How can a small protein grip a surface that is partly greasy and partly polar? At this site on a DUF1579 domain-containing protein from Ferrimonas, aromatic and aliphatic side chains lie among loops bearing amides and charges. A binder must cover the nonpolar surface while finding partners for any polar groups it shields from water.

Target sequence: MRAMVLLWLCSFSLSAELAPAFEPLAPMVGKTWRGEFSNSTPERPMVDISTWEEALQGQAVRIRHSLNQGEYEGETFIVYNKALEELEFFYFTTAGFYTRGQVTFEGDTMISHETVTGSEQGITEVKAEVRLLPDGSMAHQAYYLQNGEWVKGHAAEYRAIEP

Starting design, a 92-residue minibinder: EVKSFFEYNDEEYDKEMKFFLKILEKEFGELDEETKEMLRKLMKKAKKGKKARKLLARLMIFASLFPTSKESFKKLLKEILDEVDKIEEEER

Predicted starting complex, target first:
Amino acid sequence: MRAMVLLWLCSFSLSAELAPAFEPLAPMVGKTWRGEFSNSTPERPMVDISTWEEALQGQAVRIRHSLNQGEYEGETFIVYNKALEELEFFYFTTAGFYTRGQVTFEGDTMISHETVTGSEQGITEVKAEVRLLPDGSMAHQAYYLQNGEWVKGHAAEYRAIEP
Amino acid sequence: EVKSFFEYNDEEYDKEMKFFLKILEKEFGELDEETKEMLRKLMKKAKKGKKARKLLARLMIFASLFPTSKESFKKLLKEILDEVDKIEEEER
């Protein structure tokens, strides 16, 4: 009898911050991530500060990007579509394009499949892979569907930092 | 920490512009004269104008993050330069 009450109390405590559908994202959320892009050089640094946080009282995950202290910014909402039982992805940028799509998981890899609106480069879709590695770093790789062909896009390696 | 392009002094700005032109030449080969003229004009305006510098930063980051054809780059550059010209008209 007492053990069931204790389990019930632990359950209430554990569910307060994110809705269950977002559980696979939990290791990344509540952190600020510093990512250096693979094309970064001392002459042209390419560094992103990405904040992943719970939003809308646990009904969304919000990701804010600031590349090189605001040279490029992006904001993502990941939400749960109850009717389709899918995580949906919405991404807005200072570059004047936006994307929407779905998030799936293959093992410890988060995959976003995105349709692009407003690209002047002929990019119509994005596939992004985000993997949390055993050392606690987060690897990101993008692929672009450009003029009917998939091309390898930018990549970055992120580490958690103090806010 | 990465210093923001918006905080570059004139020497840092000129160095960055030379580097960016080198990247463009590597990516696209020789640019046509219209594109070169538009770039020269935008870079001159963005050296002193904060709004123009923000728009130039958009162009530079866009080319760095996303695969961009020479044709798409020229189109975006033209749109940005038109926007800068409108800003300058309004400031007169």

Every structure and outcome here is computed, and none is measured. Each step makes one edit to the binder and compares it with the baseline, the best design so far.

Step 1. What does glutamine in place of Ser72, in the binder's fourth helix, do?

Result: The edit is predicted to be harmless, with no real gain. Serine rests against the target's Gln121, whereas the longer glutamine only grazes Gln121, Gln146 and Asn147. Its extra reach finds no firm partner, and serine stays.

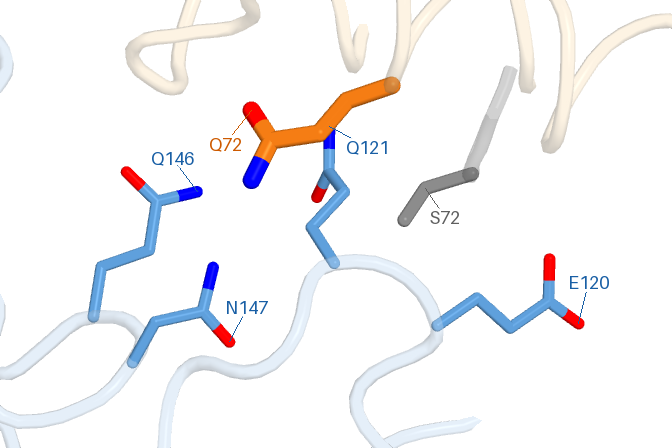
Glutamine in place of Ser72 near the target's Gln121, Gln146 and Asn147, with the old side chain gray, the new one orange and target residues blue. Dashes in these pictures mark polar contacts in a single prediction; the text follows the consensus of the predictions, so the two can differ.

Step 2. How does lysine in place of Ile61, in the third helix, fare?

Result: The design is predicted to bind worse. Isoleucine nestles among the target's Met46, Leu67, Glu71 and Tyr72. The lysine variant cannot be placed reliably, but burying a charge in this largely nonpolar patch is probably costly, even with a glutamate nearby.

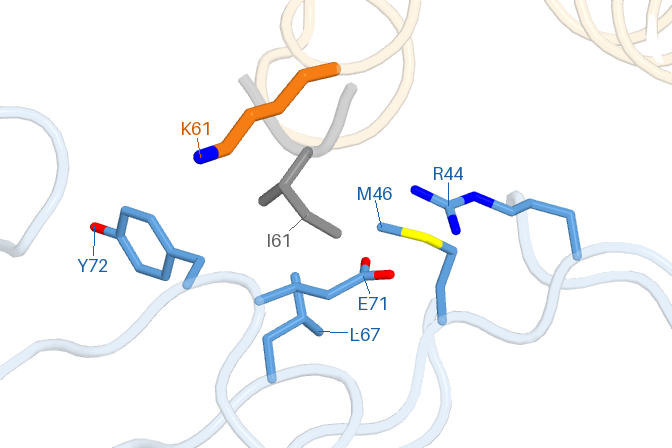
Lysine in place of Ile61, with the target's Met46, Leu67, Glu71 and Tyr72.

Step 3. What follows from leucine in place of Phe6, in the binder's opening loop?

Result: Predicted binding is about the same. The ring lies against the target's Glu71, which leucine only brushes. Binder residues Val2, Phe5 and Arg58 also lose contact with the target's Asn68, Glu71 and Ala95, respectively. These losses seem tolerable, but the edit is not kept.

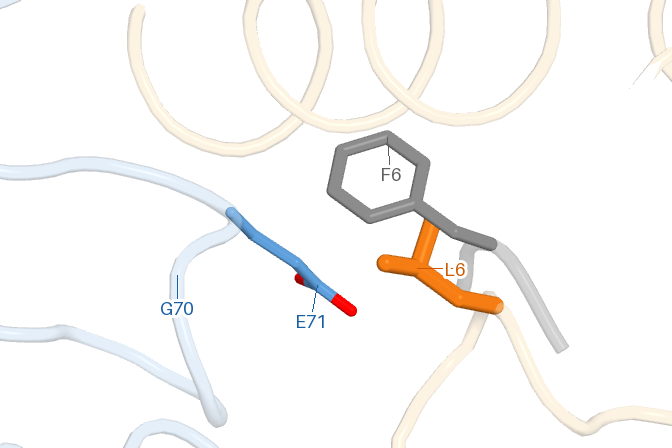
Leucine in place of Phe6, beside the target's Gly70 and Glu71.

Step 4. What about isoleucine in place of Phe66, in the loop after the third helix?

Result: This variant is less likely to bind, by the model. Phenylalanine meets the target's aromatic Phe97 and Tyr144, while isoleucine yields no dependable arrangement. Both are hydrophobic, so the ring's size and flat shape probably matter.

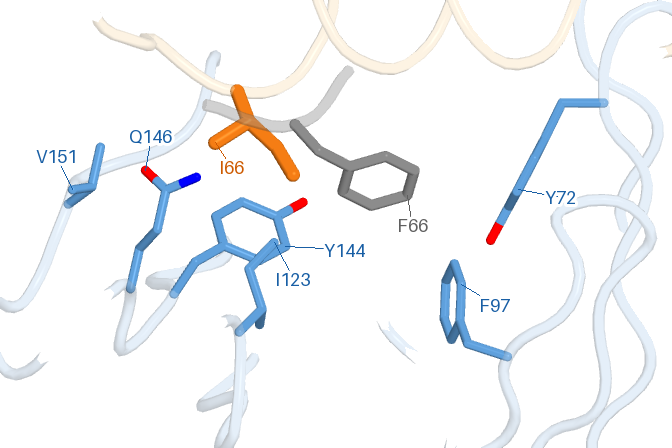
Isoleucine in place of Phe66, near the target's Tyr72, Phe97 and Tyr144.

Step 5. How does arginine in place of Lys75, in the fourth helix, compare?

Result: The model predicts little change in binding. Lysine has no lasting contact with the target, while arginine donates a hydrogen bond to the backbone of the target's Glu120. Water may compete for that bond and leave little net benefit. Lysine remains.

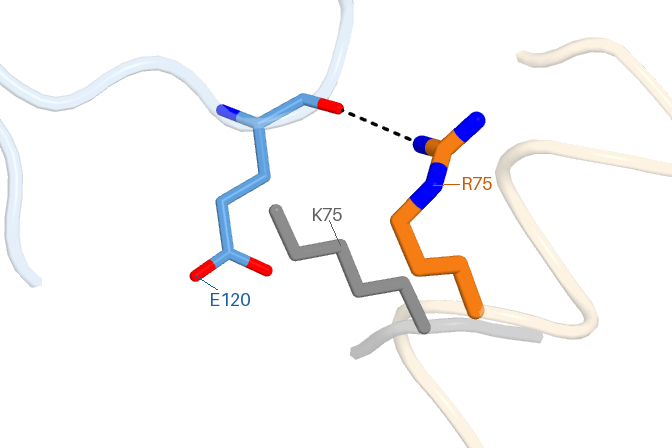
Arginine in place of Lys75, near the target's Glu120.

Step 6. What happens with glycine in place of Pro67, in the loop after the third helix?

Result: The edit is predicted to diminish binding. Proline sits against the target's Tyr144 and Val151, and its backbone hydrogen-bonds to Gln146. The glycine variant's position is uncertain; removing the ring likely both strips away nonpolar surface and loosens the loop.

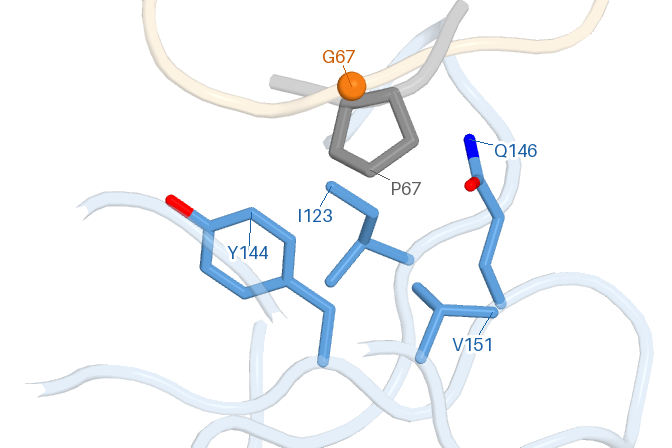
Glycine in place of Pro67, with the target's Tyr144, Gln146 and Val151.

Step 7. What is the effect of glutamate in place of Phe66?

Result: It is predicted to be harmful. The ring that meets the target's Phe97 and Tyr144 is gone, and no trustworthy complex emerges. A carboxylate would be poorly solvated here, though the isoleucine result suggests that losing the ring is damaging in itself.

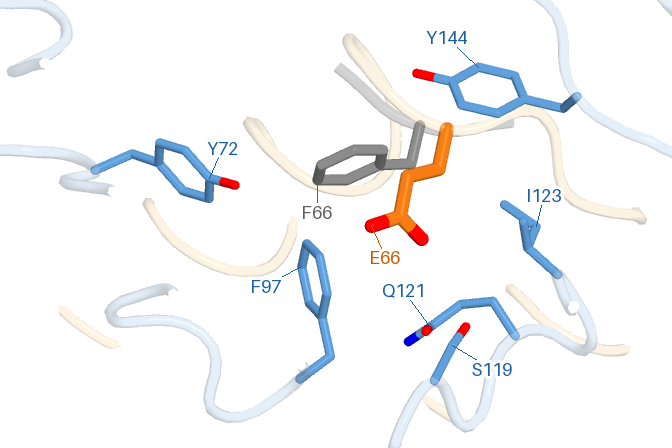
Glutamate in place of Phe66, near the target's Tyr72, Phe97 and Tyr144.

Step 8. How does the binder fare with threonine in place of Pro67?

Result: It is predicted to bind worse. Threonine offers a methyl and a hydroxyl where proline's ring meets the target's Tyr144 and Val151, and its placement is unresolved. Like glycine, it lacks the backbone constraint that may align the hydrogen bond to Gln146.

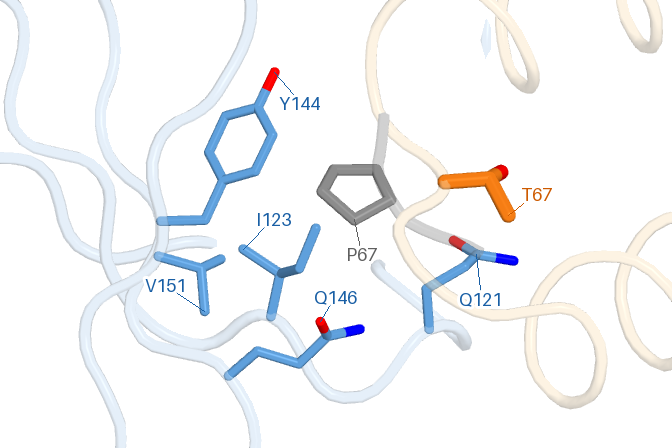
Threonine in place of Pro67, with the target's Tyr144, Gln146 and Val151.

Step 9. What does tyrosine in place of Val2, in the opening loop, do?

Result: By the model, binding becomes less likely. Valine tucks against the target's Pro45, Val47 and Asn68, with a backbone hydrogen bond to Gln69. The tyrosine variant has no well-defined fit, perhaps because the ring is too bulky for this niche.

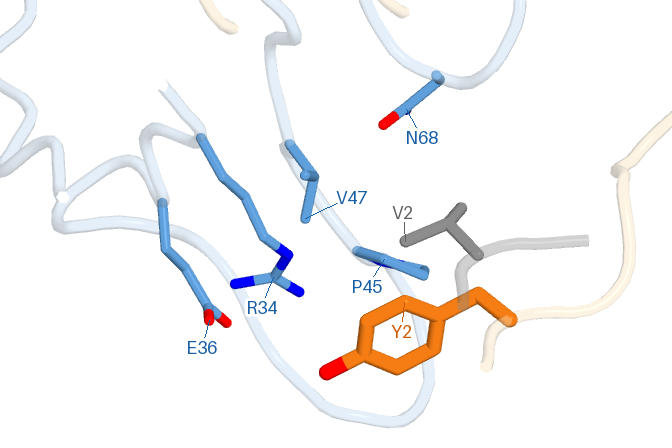
Tyrosine in place of Val2, near the target's Pro45, Val47 and Asn68.

Step 10. What comes of asparagine in place of Gly49, in a binder loop?

Result: The edit is predicted to be harmless. Neither residue makes sustained contact with the target, and asparagine can adopt many of the turn shapes that glycine does. With nothing gained, the baseline stands.

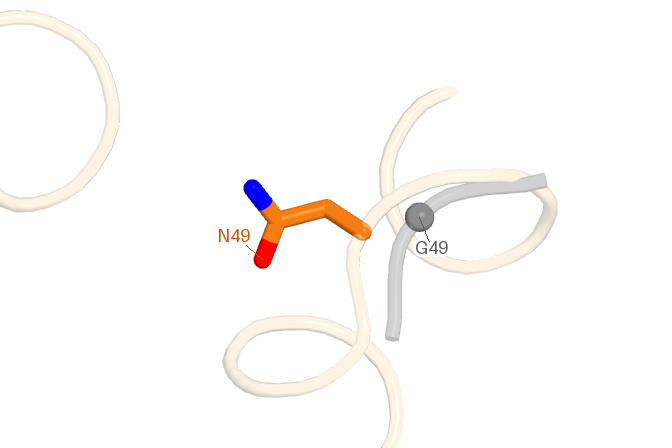
Asparagine in place of Gly49, with no target residue close enough to be drawn.

Step 11. What about isoleucine in place of Pro67?

Result: This edit is predicted to diminish binding. Isoleucine is nonpolar enough for the target's Tyr144 and Val151, yet the model finds no convincing way to seat it. Since small, polar and greasy replacements all fall short, proline's shape and rigidity are the likely requirement.

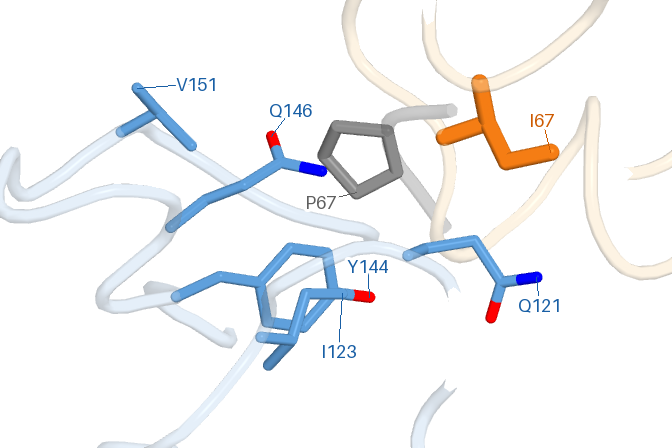
Isoleucine in place of Pro67, with the target's Tyr144, Gln146 and Val151.

Step 12. How does alanine in place of Val2 compare?

Result: Weaker binding is predicted. Alanine lacks the branches that meet the target's Pro45, Val47 and Asn68, and its complex is uncertain. Taken with tyrosine, this suggests a niche sized for something like valine.

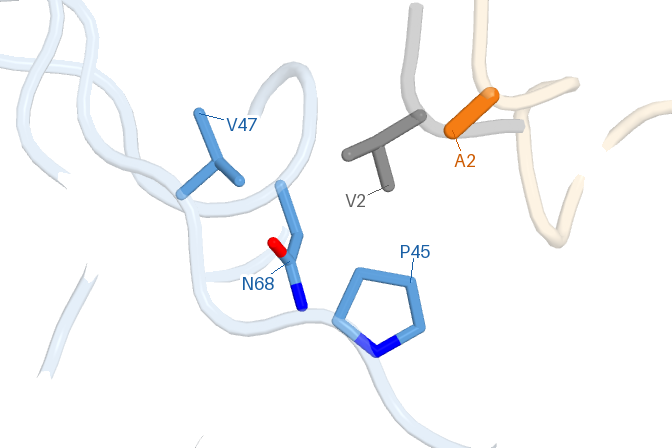
Alanine in place of Val2, with the target's Pro45, Val47 and Asn68.

Step 13. What follows from tryptophan in place of Arg58, in the third helix?

Result: The variant is less likely to bind, by the model. Arginine leans on the target's Ala95, and tryptophan gives no reliable placement. A rigid indole may fit poorly where a flexible chain can bend, but this modest contact does not settle the cause.

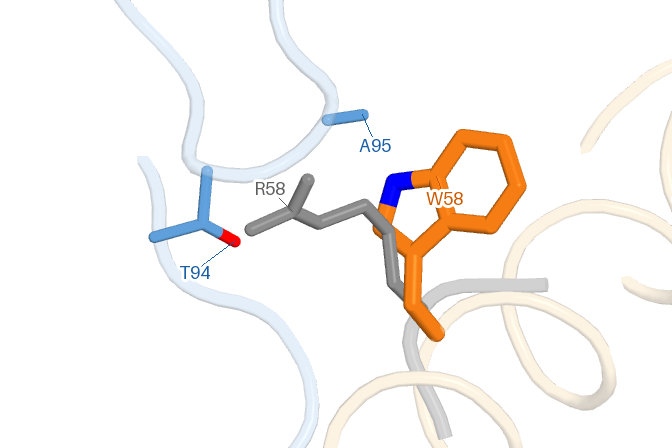
Tryptophan in place of Arg58, beside the target's Thr94 and Ala95.

Step 14. What is the effect of methionine in place of Leu76, in the fourth helix?

Result: Predicted binding is roughly unchanged, although the variant's placement is in doubt. Leucine only skims the target's Gln121, so another nonpolar residue of similar size may alter little. The baseline is still the starting design.

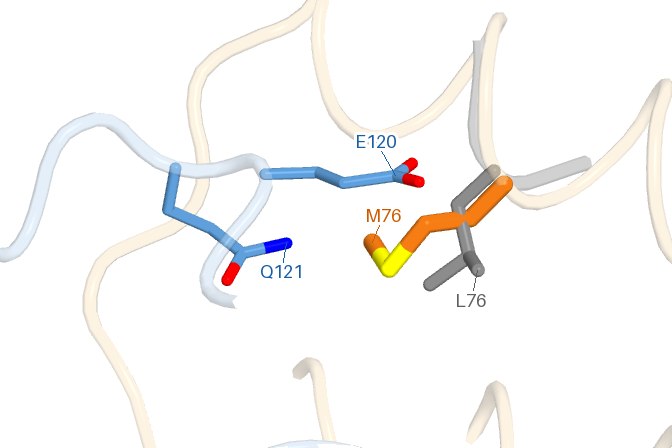
Methionine in place of Leu76, near the target's Glu120 and Gln121.

Step 15. What does aspartate in place of Phe62, in the third helix, do?

Result: The edit is predicted to boost binding, and it enters the baseline. The ring's contacts with the target's Ala95 and Phe97 give way to a hydrogen bond with Gln121, whose amide can donate to a carboxylate.

Elsewhere, the binder's Ala57 meets the target's Glu71, and the backbone of the binder's Ser64 bonds to His154. Backbone hydrogen bonds from binder Phe5 to target Glu71 and from binder Leu65 to target Tyr144 disappear. The benefit may therefore reflect both the new polar pairing and a resettling of the interface.

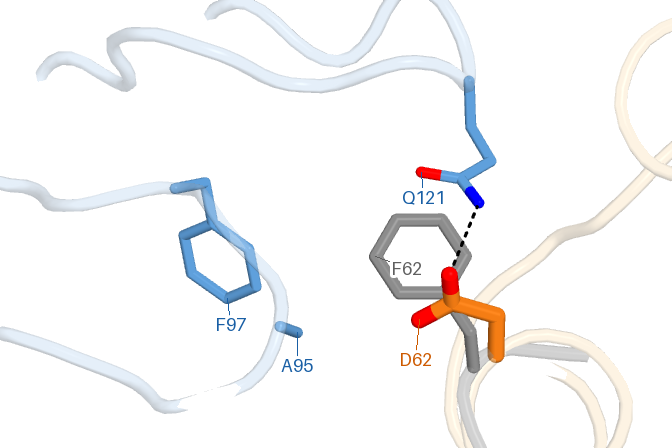
Aspartate in place of Phe62, with the target's Ala95, Phe97 and Gln121.

Step 16. How does alanine in place of Glu16, in the first helix, fare?

Result: The design is predicted to bind better and becomes the baseline. Glutamate forms a salt bridge with the target's Arg44, while alanine has no lasting target contact. The binder's Asp62 now also presses against the target's Gln121, and its Pro67 against Ile123 and Gln146. The binder's Phe6 and Ala57 lose touch with the target's Gly70 and Glu71, respectively.

The lost bridge does not itself explain the gain. It may be worth little in water, while alanine favors the helix and perhaps allows a closer fit elsewhere.

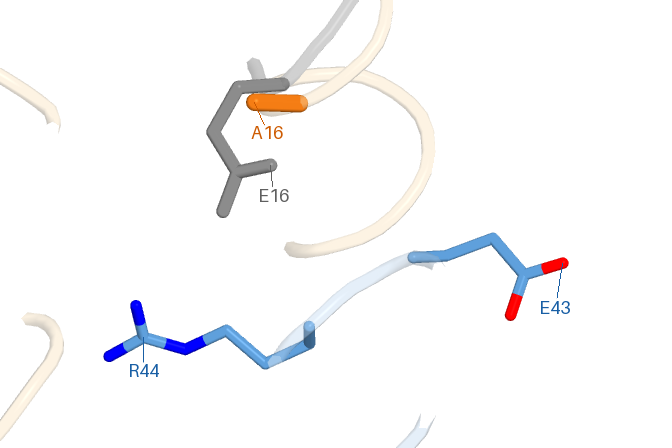
Alanine in place of Glu16, near the target's Glu43 and Arg44.

Step 17. What happens with glutamate in place of Ser64, in the third helix?

Result: This edit is predicted to be helpful and is carried forward. The backbone hydrogen bonds to the target's Asn39 and His154 persist. Serine's contact with Met46 is lost, but glutamate lies along Arg44 and forms a salt bridge with it. The binder's Ser4 also meets the target's Gln69, and its Phe5 regains the backbone bond to Glu71.

With the binder's Glu16 gone, Arg44 is presumably free for a new partner, and one anchored by backbone bonds may serve it better.

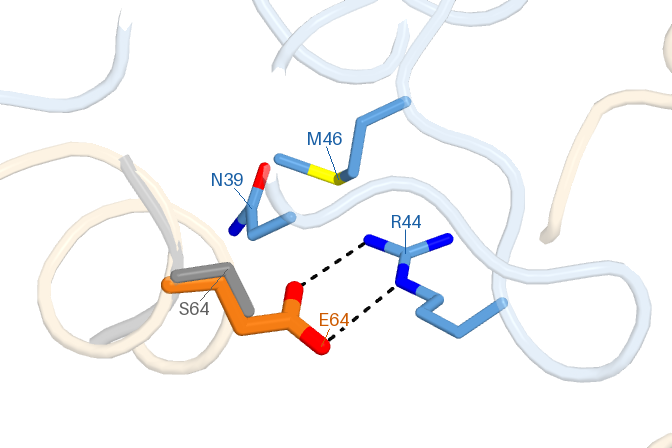
Glutamate in place of Ser64, with the target's Asn39, Arg44 and Met46.

Step 18. What comes of alanine in place of Phe5, in the opening loop?

Result: The variant is predicted to bind far worse, so phenylalanine stays. Phe5 lies against the target's Glu71 and bonds to it through the backbone. Alanine holds neither contact, and the binder docks differently. Because alanine has the same backbone groups, the ring probably keeps this loop in position.

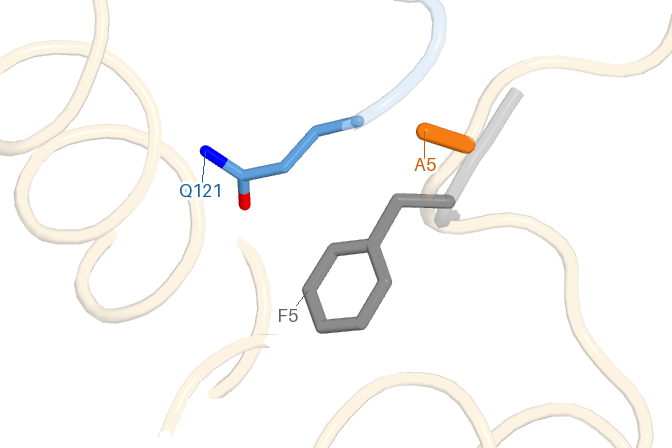
Alanine in place of Phe5, with the old binder laid onto the new pose and the target's Gln121 drawn.

The best design overall carries alanine in place of Glu16, aspartate in place of Phe62 and glutamate in place of Ser64. It is predicted to bind far better than the starting design, and its interface is modelled with confidence.

Final sequence: EVKSFFEYNDEEYDKAMKFFLKILEKEFGELDEETKEMLRKLMKKAKKGKKARKLLARLMIDAELFPTSKESFKKLLKEILDEVDKIEEEER

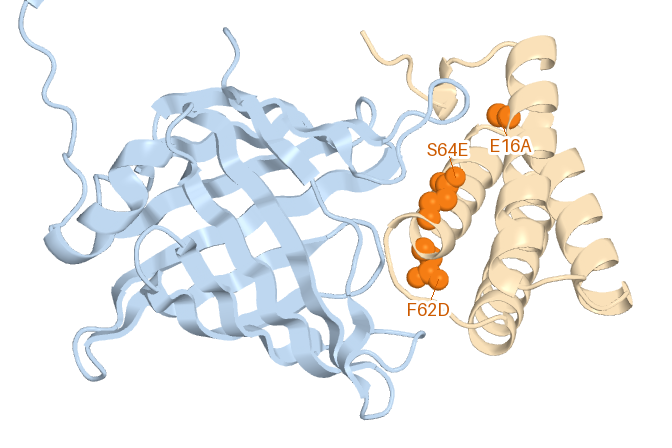
The whole final complex, with the target pale blue, the binder pale orange and the side chains that differ from the start as orange spheres.

The predictions favor closely fitted nonpolar anchors in the binder. These are an aliphatic side chain at 61 against the target's Glu71 and Tyr72, an aromatic ring at 66 among Tyr72, Phe97 and Tyr144, and proline at 67 against Ile123, Tyr144, Gln146 and Val151. The binder's Leu65, never varied, covers the target's Phe37, Met46 and Tyr72. The opening loop does best with valine's compact branching at 2 and a ring at 5, while position 6 tolerates leucine.

Around these anchors, the predictions favor a short carboxylate at binder position 62 for the target's Gln121, and a longer one at 64 for Arg44, together with alanine at 16. The edits tried at 49, 72, 75 and 76 offer no predicted gain. The model disfavors charge at 61 or 66, tryptophan at 58, a much larger or smaller residue at 2, and removing the rings at 5, 66 or 67.